Client: My target is an acyl carrier protein from the Bacteroidota/Chlorobiota group: MSTIINRDSLLELLSTRLQLLEIEKGDVDTEQSLFEQGILDSLSFLEFAVEIEGKYDIELDFSELEPTEFNSIEKLSKIIENAN

My starting binder is an antibody Fv: VH: DVQLQESGPSLVKPSQTLSLTCSVTGDSKRIKMLSWIRKFPGNRLEYMGYVRNDGSTYYNPSLKSRISITRDTSKNQYYLDLNSVTTEDTATYYCANGIGVYWGQGTLVTVSA VL: DIVLTQSPATLSVTPGNSVSLSCRASQSVIPFLHWYQQKSHESPRLLIKFASVRESGIPSRFSGSGSGTDFTLSINSVETEDFGMYFCQQSLEKPRTFGGGTKLEIK

Here is the predicted structure of the unmutated complex.
Amino acid sequence: MSTIINRDSLLELLSTRLQLLEIEKGDVDTEQSLFEQGILDSLSFLEFAVEIEGKYDIELDFSELEPTEFNSIEKLSKIIENAN
Amino acid sequence: DVQLQESGPSLVKPSQTLSLTCSVTGDSKRIKMLSWIRKFPGNRLEYMGYVRNDGSTYYNPSLKSRISITRDTSKNQYYLDLNSVTTEDTATYYCANGIGVYWGQGTLVTVSA
Amino acid sequence: DIVLTQSPATLSVTPGNSVSLSCRASQSVIPFLHWYQQKSHESPRLLIKFASVRESGIPSRFSGSGSGTDFTLSINSVETEDFGMYFCQQSLEKPRTFGGGTKLEIK
Repeated sequence: MSTIINRDSLLELLSTRLQLLEIEKGDVDTEQSLFEQGILDSLSFLEFAVEIEGKYDIELDFSELEPTEFNSIEKLSKIIENAN
Repeated sequence: DVQLQESGPSLVKPSQTLSLTCSVTGDSKRIKMLSWIRKFPGNRLEYMGYVRNDGSTYYNPSLKSRISITRDTSKNQYYLDLNSVTTEDTATYYCANGIGVYWGQGTLVTVSA
Repeated sequence: DIVLTQSPATLSVTPGNSVSLSCRASQSVIPFLHWYQQKSHESPRLLIKFASVRESGIPSRFSGSGSGTDFTLSINSVETEDFGMYFCQQSLEKPRTFGGGTKLEIK
């Protein structure tokens, strides 16, 4: 699955959260930290991780990564692409 | 499962190099980041640094000029070298993966003349 | 460096009662805050990762919560096997840092 398709899919998974935060999907910086943008906190991060695992049928092992390796849409897209 | 085990000397003289080995057995492919952490007398923990599968390293700035963390993937072993030790380096040394899902048993190293 | 301040330093509890342990960070580390237990003569054991996710094999009486700079480890109905040291650790900023620990002891 291409990185572009994964970015769009991840943005779609966030759509309910973005609606609640009144953030437009197009205003999400795909390279900036989702935590610094105020899009995720600890609870929503856990929920998002579970959704990613379910959608892509993968295991995310964030225990072995630095935050800068998975804290953005772009970084998550690359993890998903490499797992498939 | 994965098992980690530290080995090395329990006594080192000041100014010498402390060298420890972390041996990995079991499903070693699960280890992508190997960290060294030490616990001083009085229960203070210090994160020393790590080496990753790609060979990249990170060292705590407090130790940067003295520390080296390396690996030998063919032996599933990781190494800690700490140069120019003083009595203040007396601690129990642990290896652990990532955020510490797996830990070695720890090895007490005493630095004493 | 991000400083993690754990309180209280010592917490005495009768088995069966519930307790909460505090970890306060000098700046936000969410969700990169982890909790460990260390019993005498043992290695640290990961209890809670990413502020609130219980590690596999950890009893459900352990839970974590928190936001921003204030984090809590809760132990419902403390058991005798729970006595020991508890540490928090942040992995957001380098160097990764630990709190000073809370000793949980029998009252």

Where does it sit?

Consultant: On a largely helical patch. The target offers hydrophobic Phe35, Phe45, Leu46 and Phe62, along with Ser42, and a more polar stretch from Ser63 to Phe70 that includes acidic Glu64 and Glu66. The light chain covers the hydrophobic side, the heavy chain meets Ser63 and Glu64, and both reach Glu66. Numbering is sequential along each chain. All structures and outcomes here are computed, not measured, so real binding may differ.

Client: Call the best design so far the incumbent. Would heavy-chain Arg52Lys with light-chain Pro31Thr make it bind better or worse?

Consultant: Worse, by prediction. In the incumbent, Arg52 in CDR-H2 forms a salt bridge with target Glu69, and Pro31 in CDR-L1 rests against target Phe35 and Ser42. The variant cannot be placed reliably. Lysine has less reach and threonine is more polar, so either could contribute.

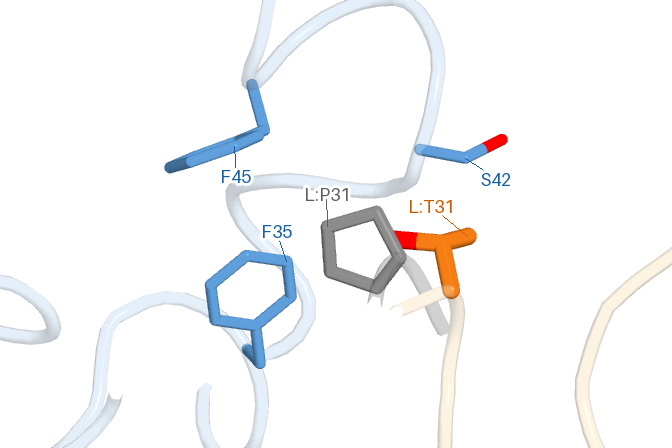
Light-chain Pro31Thr near target Phe35, Ser42 and Phe45, with the old side chain gray, the new one orange and target residues blue. In every panel, a dashed line is a polar contact in that particular model; the text follows the consensus of the predictions, so the two can differ.

Client: What happens to binding with heavy-chain Asn97Tyr and light-chain Leu92Tyr?

Consultant: It is predicted to go down. Asn97 in CDR-H3 hydrogen-bonds to target Glu64, while Leu92 in CDR-L3 lies against target Pro67. No dependable pose emerges with the tyrosines. Their rings may be too bulky, though I cannot separate their effects.

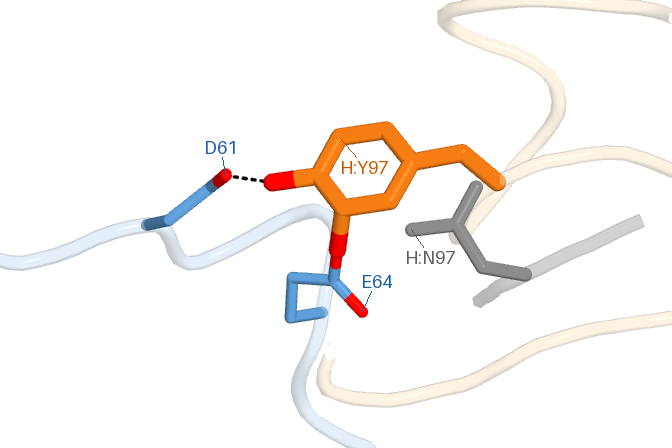
Heavy-chain Asn97Tyr beside target Asp61 and Glu64.

Client: Is light-chain Ala51Pro favourable or unfavourable?

Consultant: Unfavourable in the prediction. Ala51 only grazes target Ser42, yet the variant's placement becomes uncertain. Proline restricts the backbone and may distort CDR-L2, whose neighbouring Phe50 contacts target Phe45 and Phe62.

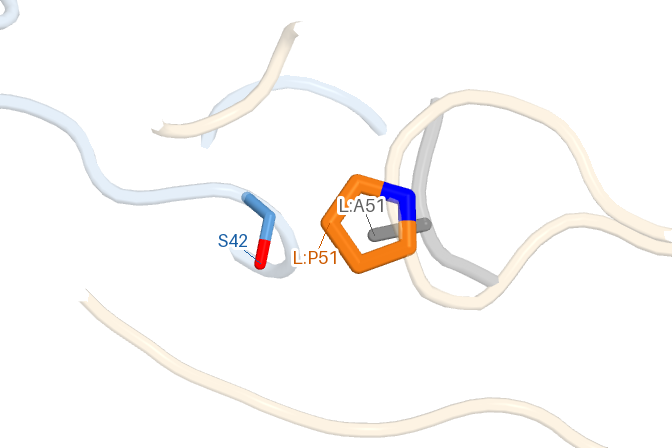
Light-chain Ala51Pro beside target Ser42.

Client: Pick the word for heavy-chain Ile99Lys: stronger or weaker?

Consultant: Weaker, as modelled. Ile99 in CDR-H3 leans on target Ser63, and their backbones share a hydrogen bond. Lysine gives no trustworthy pose despite the acids nearby. I infer that a compact hydrophobic side chain holds this loop in place better.

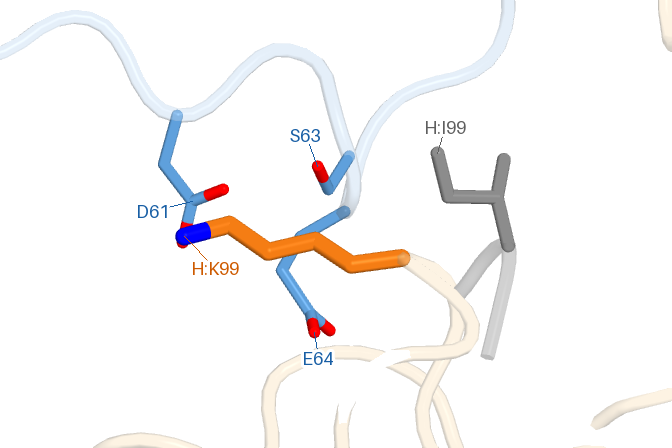
Heavy-chain Ile99Lys laid onto the earlier design's pose, with target Asp61, Ser63 and Glu64.

Client: Is binding better after heavy-chain Met33Tyr and light-chain Phe32Pro, or not?

Consultant: Not; it is computed to be worse. Met33 in CDR-H1 makes a backbone hydrogen bond to target Glu64 and touches Glu66. Phe32 in CDR-L1 spans target Phe35, Pro67 and Phe70. The variant's position is unresolved. Losing that aromatic ring is a plausible cause, but the tyrosine could also matter.

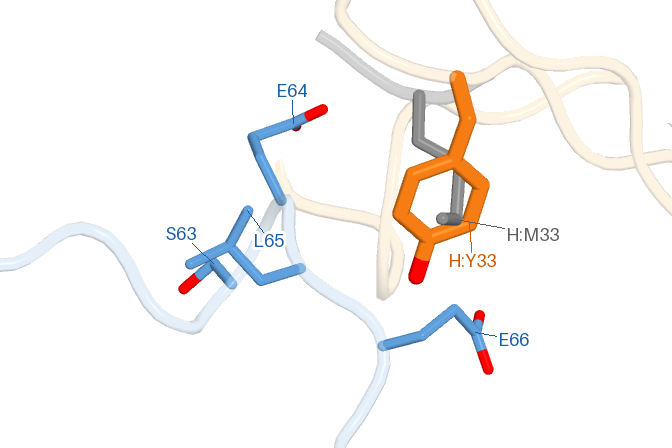
Heavy-chain Met33Tyr with target Ser63, Glu64, Leu65 and Glu66.

Client: I need something at least as good as the incumbent. Does light-chain Pro31Leu clear that bar?

Consultant: Yes, it is predicted to surpass it and becomes the incumbent. Leucine keeps proline's contacts with target Phe35 and Ser42 and also reaches Leu46, while light-chain Ile30 now meets Phe35. The longer hydrophobic side chain seems to cover this greasy surface more fully.

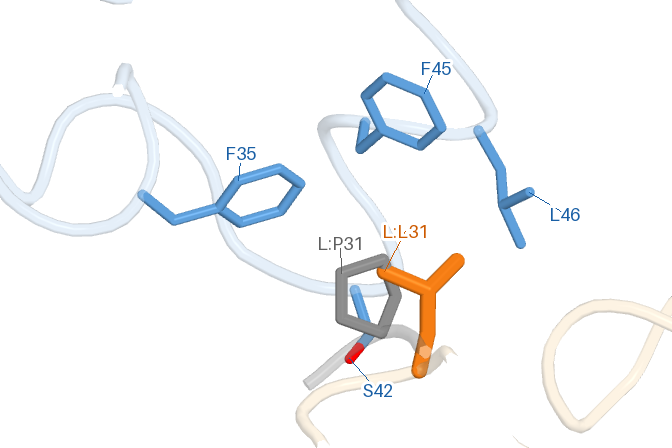
Light-chain Pro31Leu with target Phe35, Ser42, Phe45 and Leu46.

Client: Hypothetically, would heavy-chain Lys32Arg make binding worse or better?

Consultant: Worse, the prediction says. Both residues lie against target Glu64 and hydrogen-bond to it through their backbone. The charge is also conserved, so the contacts leave this decline unexplained.

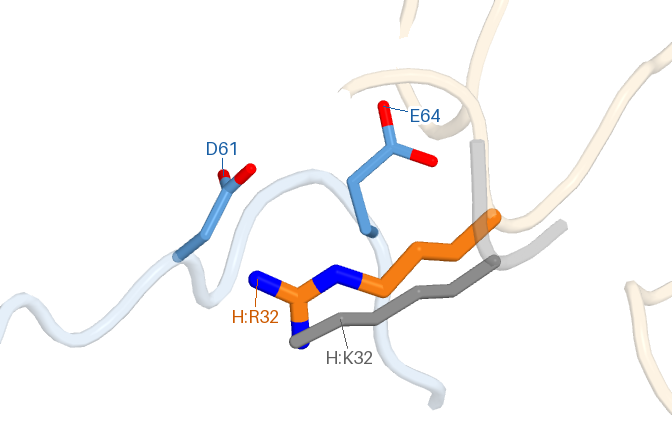
Heavy-chain Lys32Arg beside target Asp61 and Glu64.

Client: What happens with heavy-chain Arg30Lys and light-chain Leu31Ile?

Consultant: Predicted binding stays about the same, so the incumbent remains. Either residue at position 30 in CDR-H1 merely brushes target Glu64. Ile31 keeps target Phe35 and Ser42 but misses Leu46, a loss that costs nothing evident here.

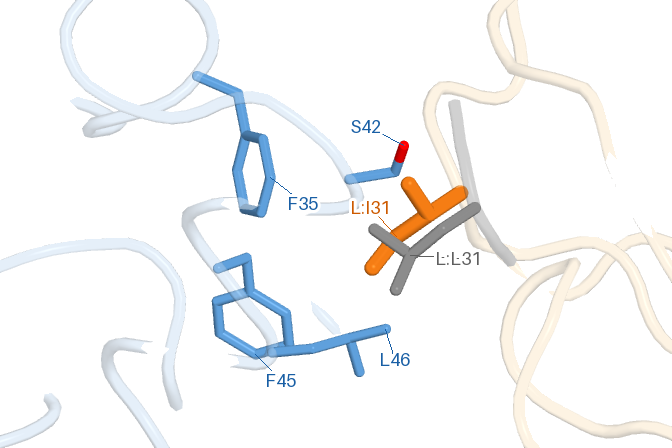
Light-chain Leu31Ile with target Phe35, Ser42, Phe45 and Leu46.

Client: Are heavy-chain Ile99Tyr and light-chain Lys49Asn together favourable or unfavourable?

Consultant: Strongly unfavourable, as computed. The incumbent's Ile99 grips target Ser63, which framework Lys49 only skims. The variant has no reliable placement. Tyrosine might crowd that contact, and asparagine removes a positive charge facing an acidic target; neither is isolated.

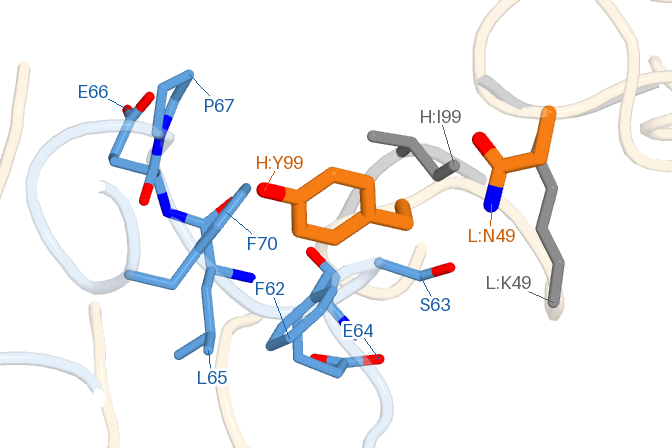
Heavy-chain Ile99Tyr and light-chain Lys49Asn laid onto the earlier design's pose, with target Phe62 through Pro67 and Phe70.

Client: Stronger or weaker with light-chain Leu31Ile alone?

Consultant: Neither; the prediction is about equal, and leucine stays. Of leucine's target partners, isoleucine retains only Phe35. Light-chain Phe50 gains target Phe70, while light-chain Lys94 leaves Glu66. Hydrophobic bulk against Phe35 may matter more than its exact shape.

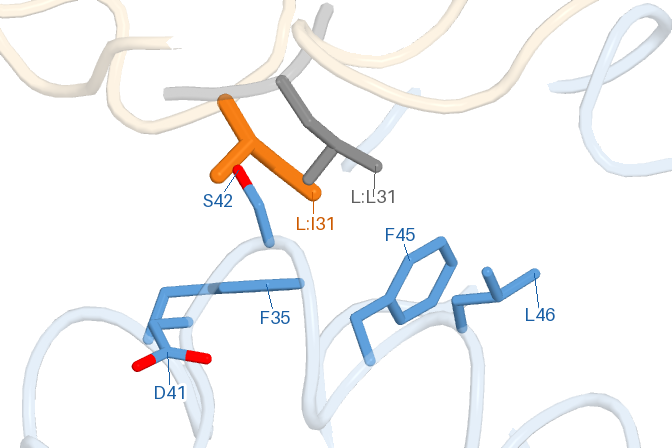
Light-chain Leu31Ile with target Phe35, Asp41, Ser42, Phe45 and Leu46.

Client: Is binding better after heavy-chain Tyr50Phe and light-chain Leu92Met?

Consultant: No, it is expected to be worse. Tyr50 in CDR-H2 touches and hydrogen-bonds to target Glu66, and Leu92 touches target Pro67. The variant yields no convincing pose. Phenylalanine would leave a ring beside the acid with no hydroxyl to satisfy it, and methionine is floppier than leucine. Either might be responsible.

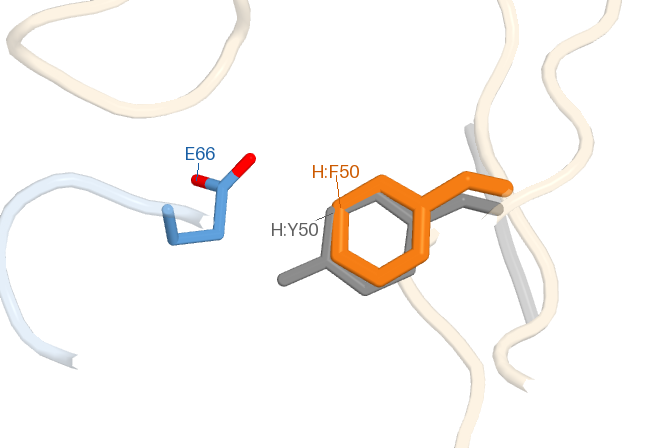
Heavy-chain Tyr50Phe beside target Glu66.

Client: Does heavy-chain Tyr50Thr at least match the incumbent?

Consultant: Yes, it beats it in the prediction and takes over. Threonine makes no consistent target contact, so tyrosine's bond to Glu66 is dispensable. Heavy-chain Arg52 switches its salt bridge from target Glu69 to Glu66, heavy-chain Gly98 gains a backbone hydrogen bond to Glu64, and light-chain Phe50 meets Ser63. Heavy-chain Met33 loses its bond to Glu64, and Asn97 its packing there. Removing the ring perhaps lets the neighbours settle better.

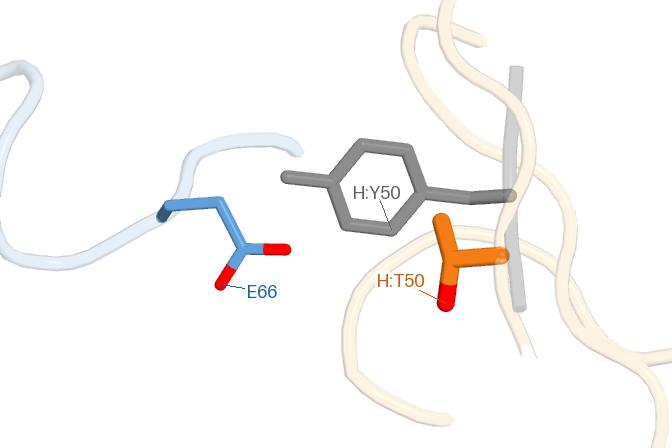
Heavy-chain Tyr50Thr with target Glu66.

Client: Would heavy-chain Lys32Asn with light-chain Ser91Arg make it worse or better?

Consultant: Far worse, as modelled. Asn32 keeps lysine's contacts with target Glu64. Ser91 in CDR-L3 scarcely meets target Pro67, whereas arginine bonds to the Ser63 backbone and pairs with Glu66. But heavy-chain Arg52 swings back to Glu69, and light-chain Leu31 and Leu92 lose target Leu46 and Pro67 respectively. Arginine may disrupt the fit despite its new bonds, though the lost lysine charge could contribute.

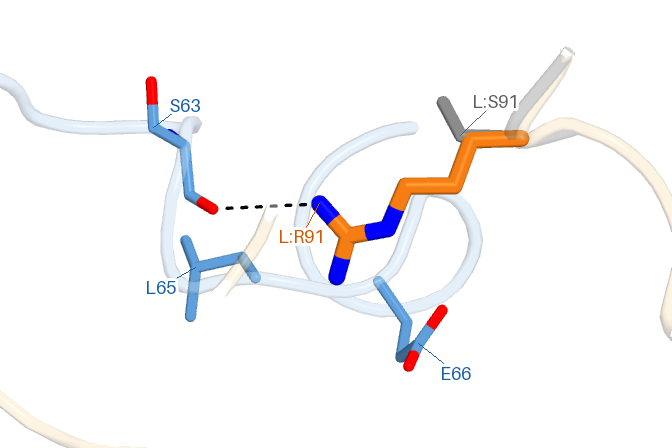
Light-chain Ser91Arg with target Ser63, Leu65 and Glu66.

Client: What happens to binding with heavy-chain Arg52Asn and light-chain Ser52Met?

Consultant: It is predicted to go up, making this design the incumbent. In CDR-L2, serine hardly reaches target Leu46, while methionine nestles against it. Asn52 gives up arginine's salt bridge and only grazes target Glu66, and heavy-chain Gly98 loses its bond to Glu64. Extra hydrophobic cover may outweigh those losses, but neither mutation can claim the credit alone.

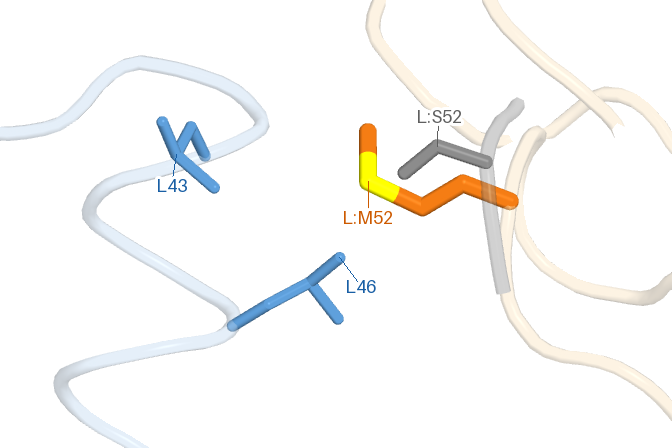
Light-chain Ser52Met with target Leu43 and Leu46.

Client: Is heavy-chain Asn52Arg with light-chain Phe32Ile favourable or unfavourable?

Consultant: Very unfavourable, by prediction. Arginine forms salt bridges with target Glu66 and Glu69, although light-chain Lys94 loses its own to Glu66. Isoleucine loses target Phe35 and only skims Pro67 and Phe70. Since earlier incumbents carry Arg52, I suspect the missing ring, without proof.

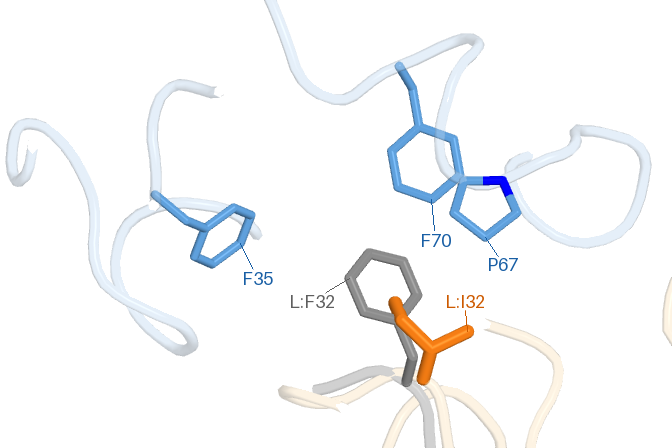
Light-chain Phe32Ile with target Phe35, Pro67 and Phe70.

Client: Stronger or weaker with heavy-chain Arg30Lys alone?

Consultant: Neither; computed binding is about equal, and arginine stays. Both side chains are positive and make only glancing contact with target Glu64, so little seems to depend on the choice.

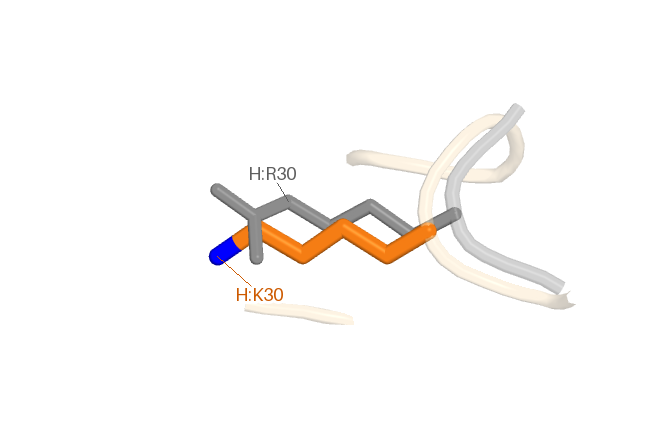
Heavy-chain Arg30Lys, with no target residue close enough to draw.

Client: Is binding better after heavy-chain Val101Leu and light-chain Ser91Leu, or not?

Consultant: Not; it is predicted to be far worse. Val101 in CDR-H3 lightly brushes target Ser63 and Glu64, as Ser91 does Pro67. With both enlarged, the binder cannot be placed with confidence. Those slight contacts explain little; crowding between the antibody's own loops is one possibility.

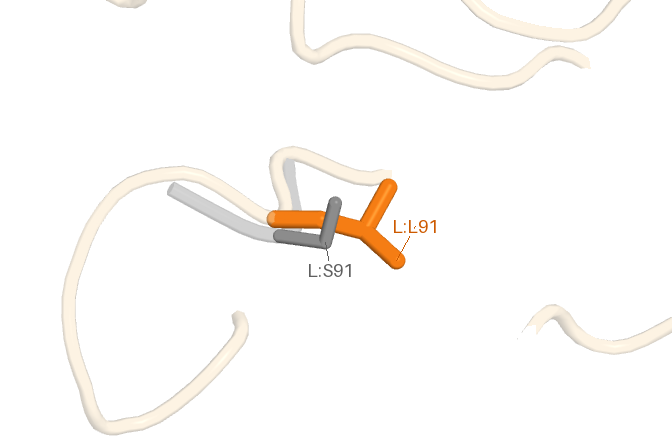
Light-chain Ser91Leu laid onto the earlier design's pose, with no target residue close enough to draw.

Client: Which design is best overall?

Consultant: The one carrying heavy-chain Tyr50Thr and Arg52Asn with light-chain Pro31Leu and Ser52Met. Its predicted binding is far better than the starting design's, with moderate confidence in the interface. Its sequence is: VH: DVQLQESGPSLVKPSQTLSLTCSVTGDSKRIKMLSWIRKFPGNRLEYMGTVNNDGSTYYNPSLKSRISITRDTSKNQYYLDLNSVTTEDTATYYCANGIGVYWGQGTLVTVSA VL: DIVLTQSPATLSVTPGNSVSLSCRASQSVILFLHWYQQKSHESPRLLIKFAMVRESGIPSRFSGSGSGTDFTLSINSVETEDFGMYFCQQSLEKPRTFGGGTKLEIK

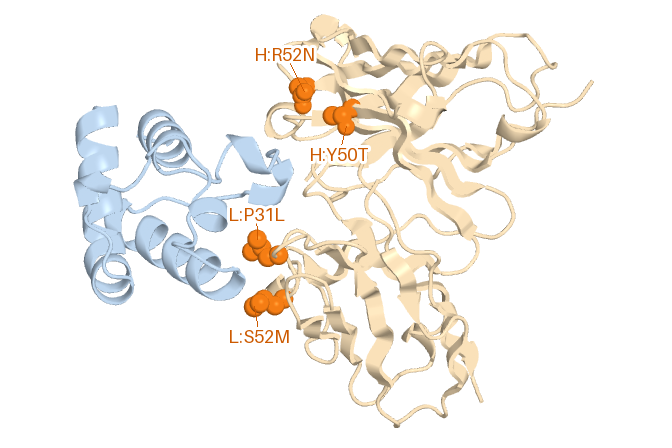
The whole final complex, with the target pale blue, the binder pale orange and side chains that differ from the start as orange spheres.

Client: So what does this target want from a binder?

Consultant: The predictions favour broad hydrophobic cover from the light chain: leucine or isoleucine at 31 against target Phe35, an aromatic Phe32 across Phe35, Pro67 and Phe70, Phe50 against Phe62, Met52 and Val53 over Leu46, and Leu92 on Pro67. Positively charged light-chain Lys94 and Arg96 pair with target Glu66.

On the heavy chain, they favour keeping Ile99 against target Ser63 and Lys32, Met33 and Asn97 around Glu64, with small, polar threonine at 50. Position 52 need not be charged.

They argue against proline at light-chain 51, lysine at heavy-chain 99 and arginine at heavy-chain 32. Paired mutations also caution against enlarging light-chain Ser91 or replacing its Phe32. Avoid adding salt bridges at the expense of hydrophobic packing, since the designs that make that trade are predicted to bind far worse.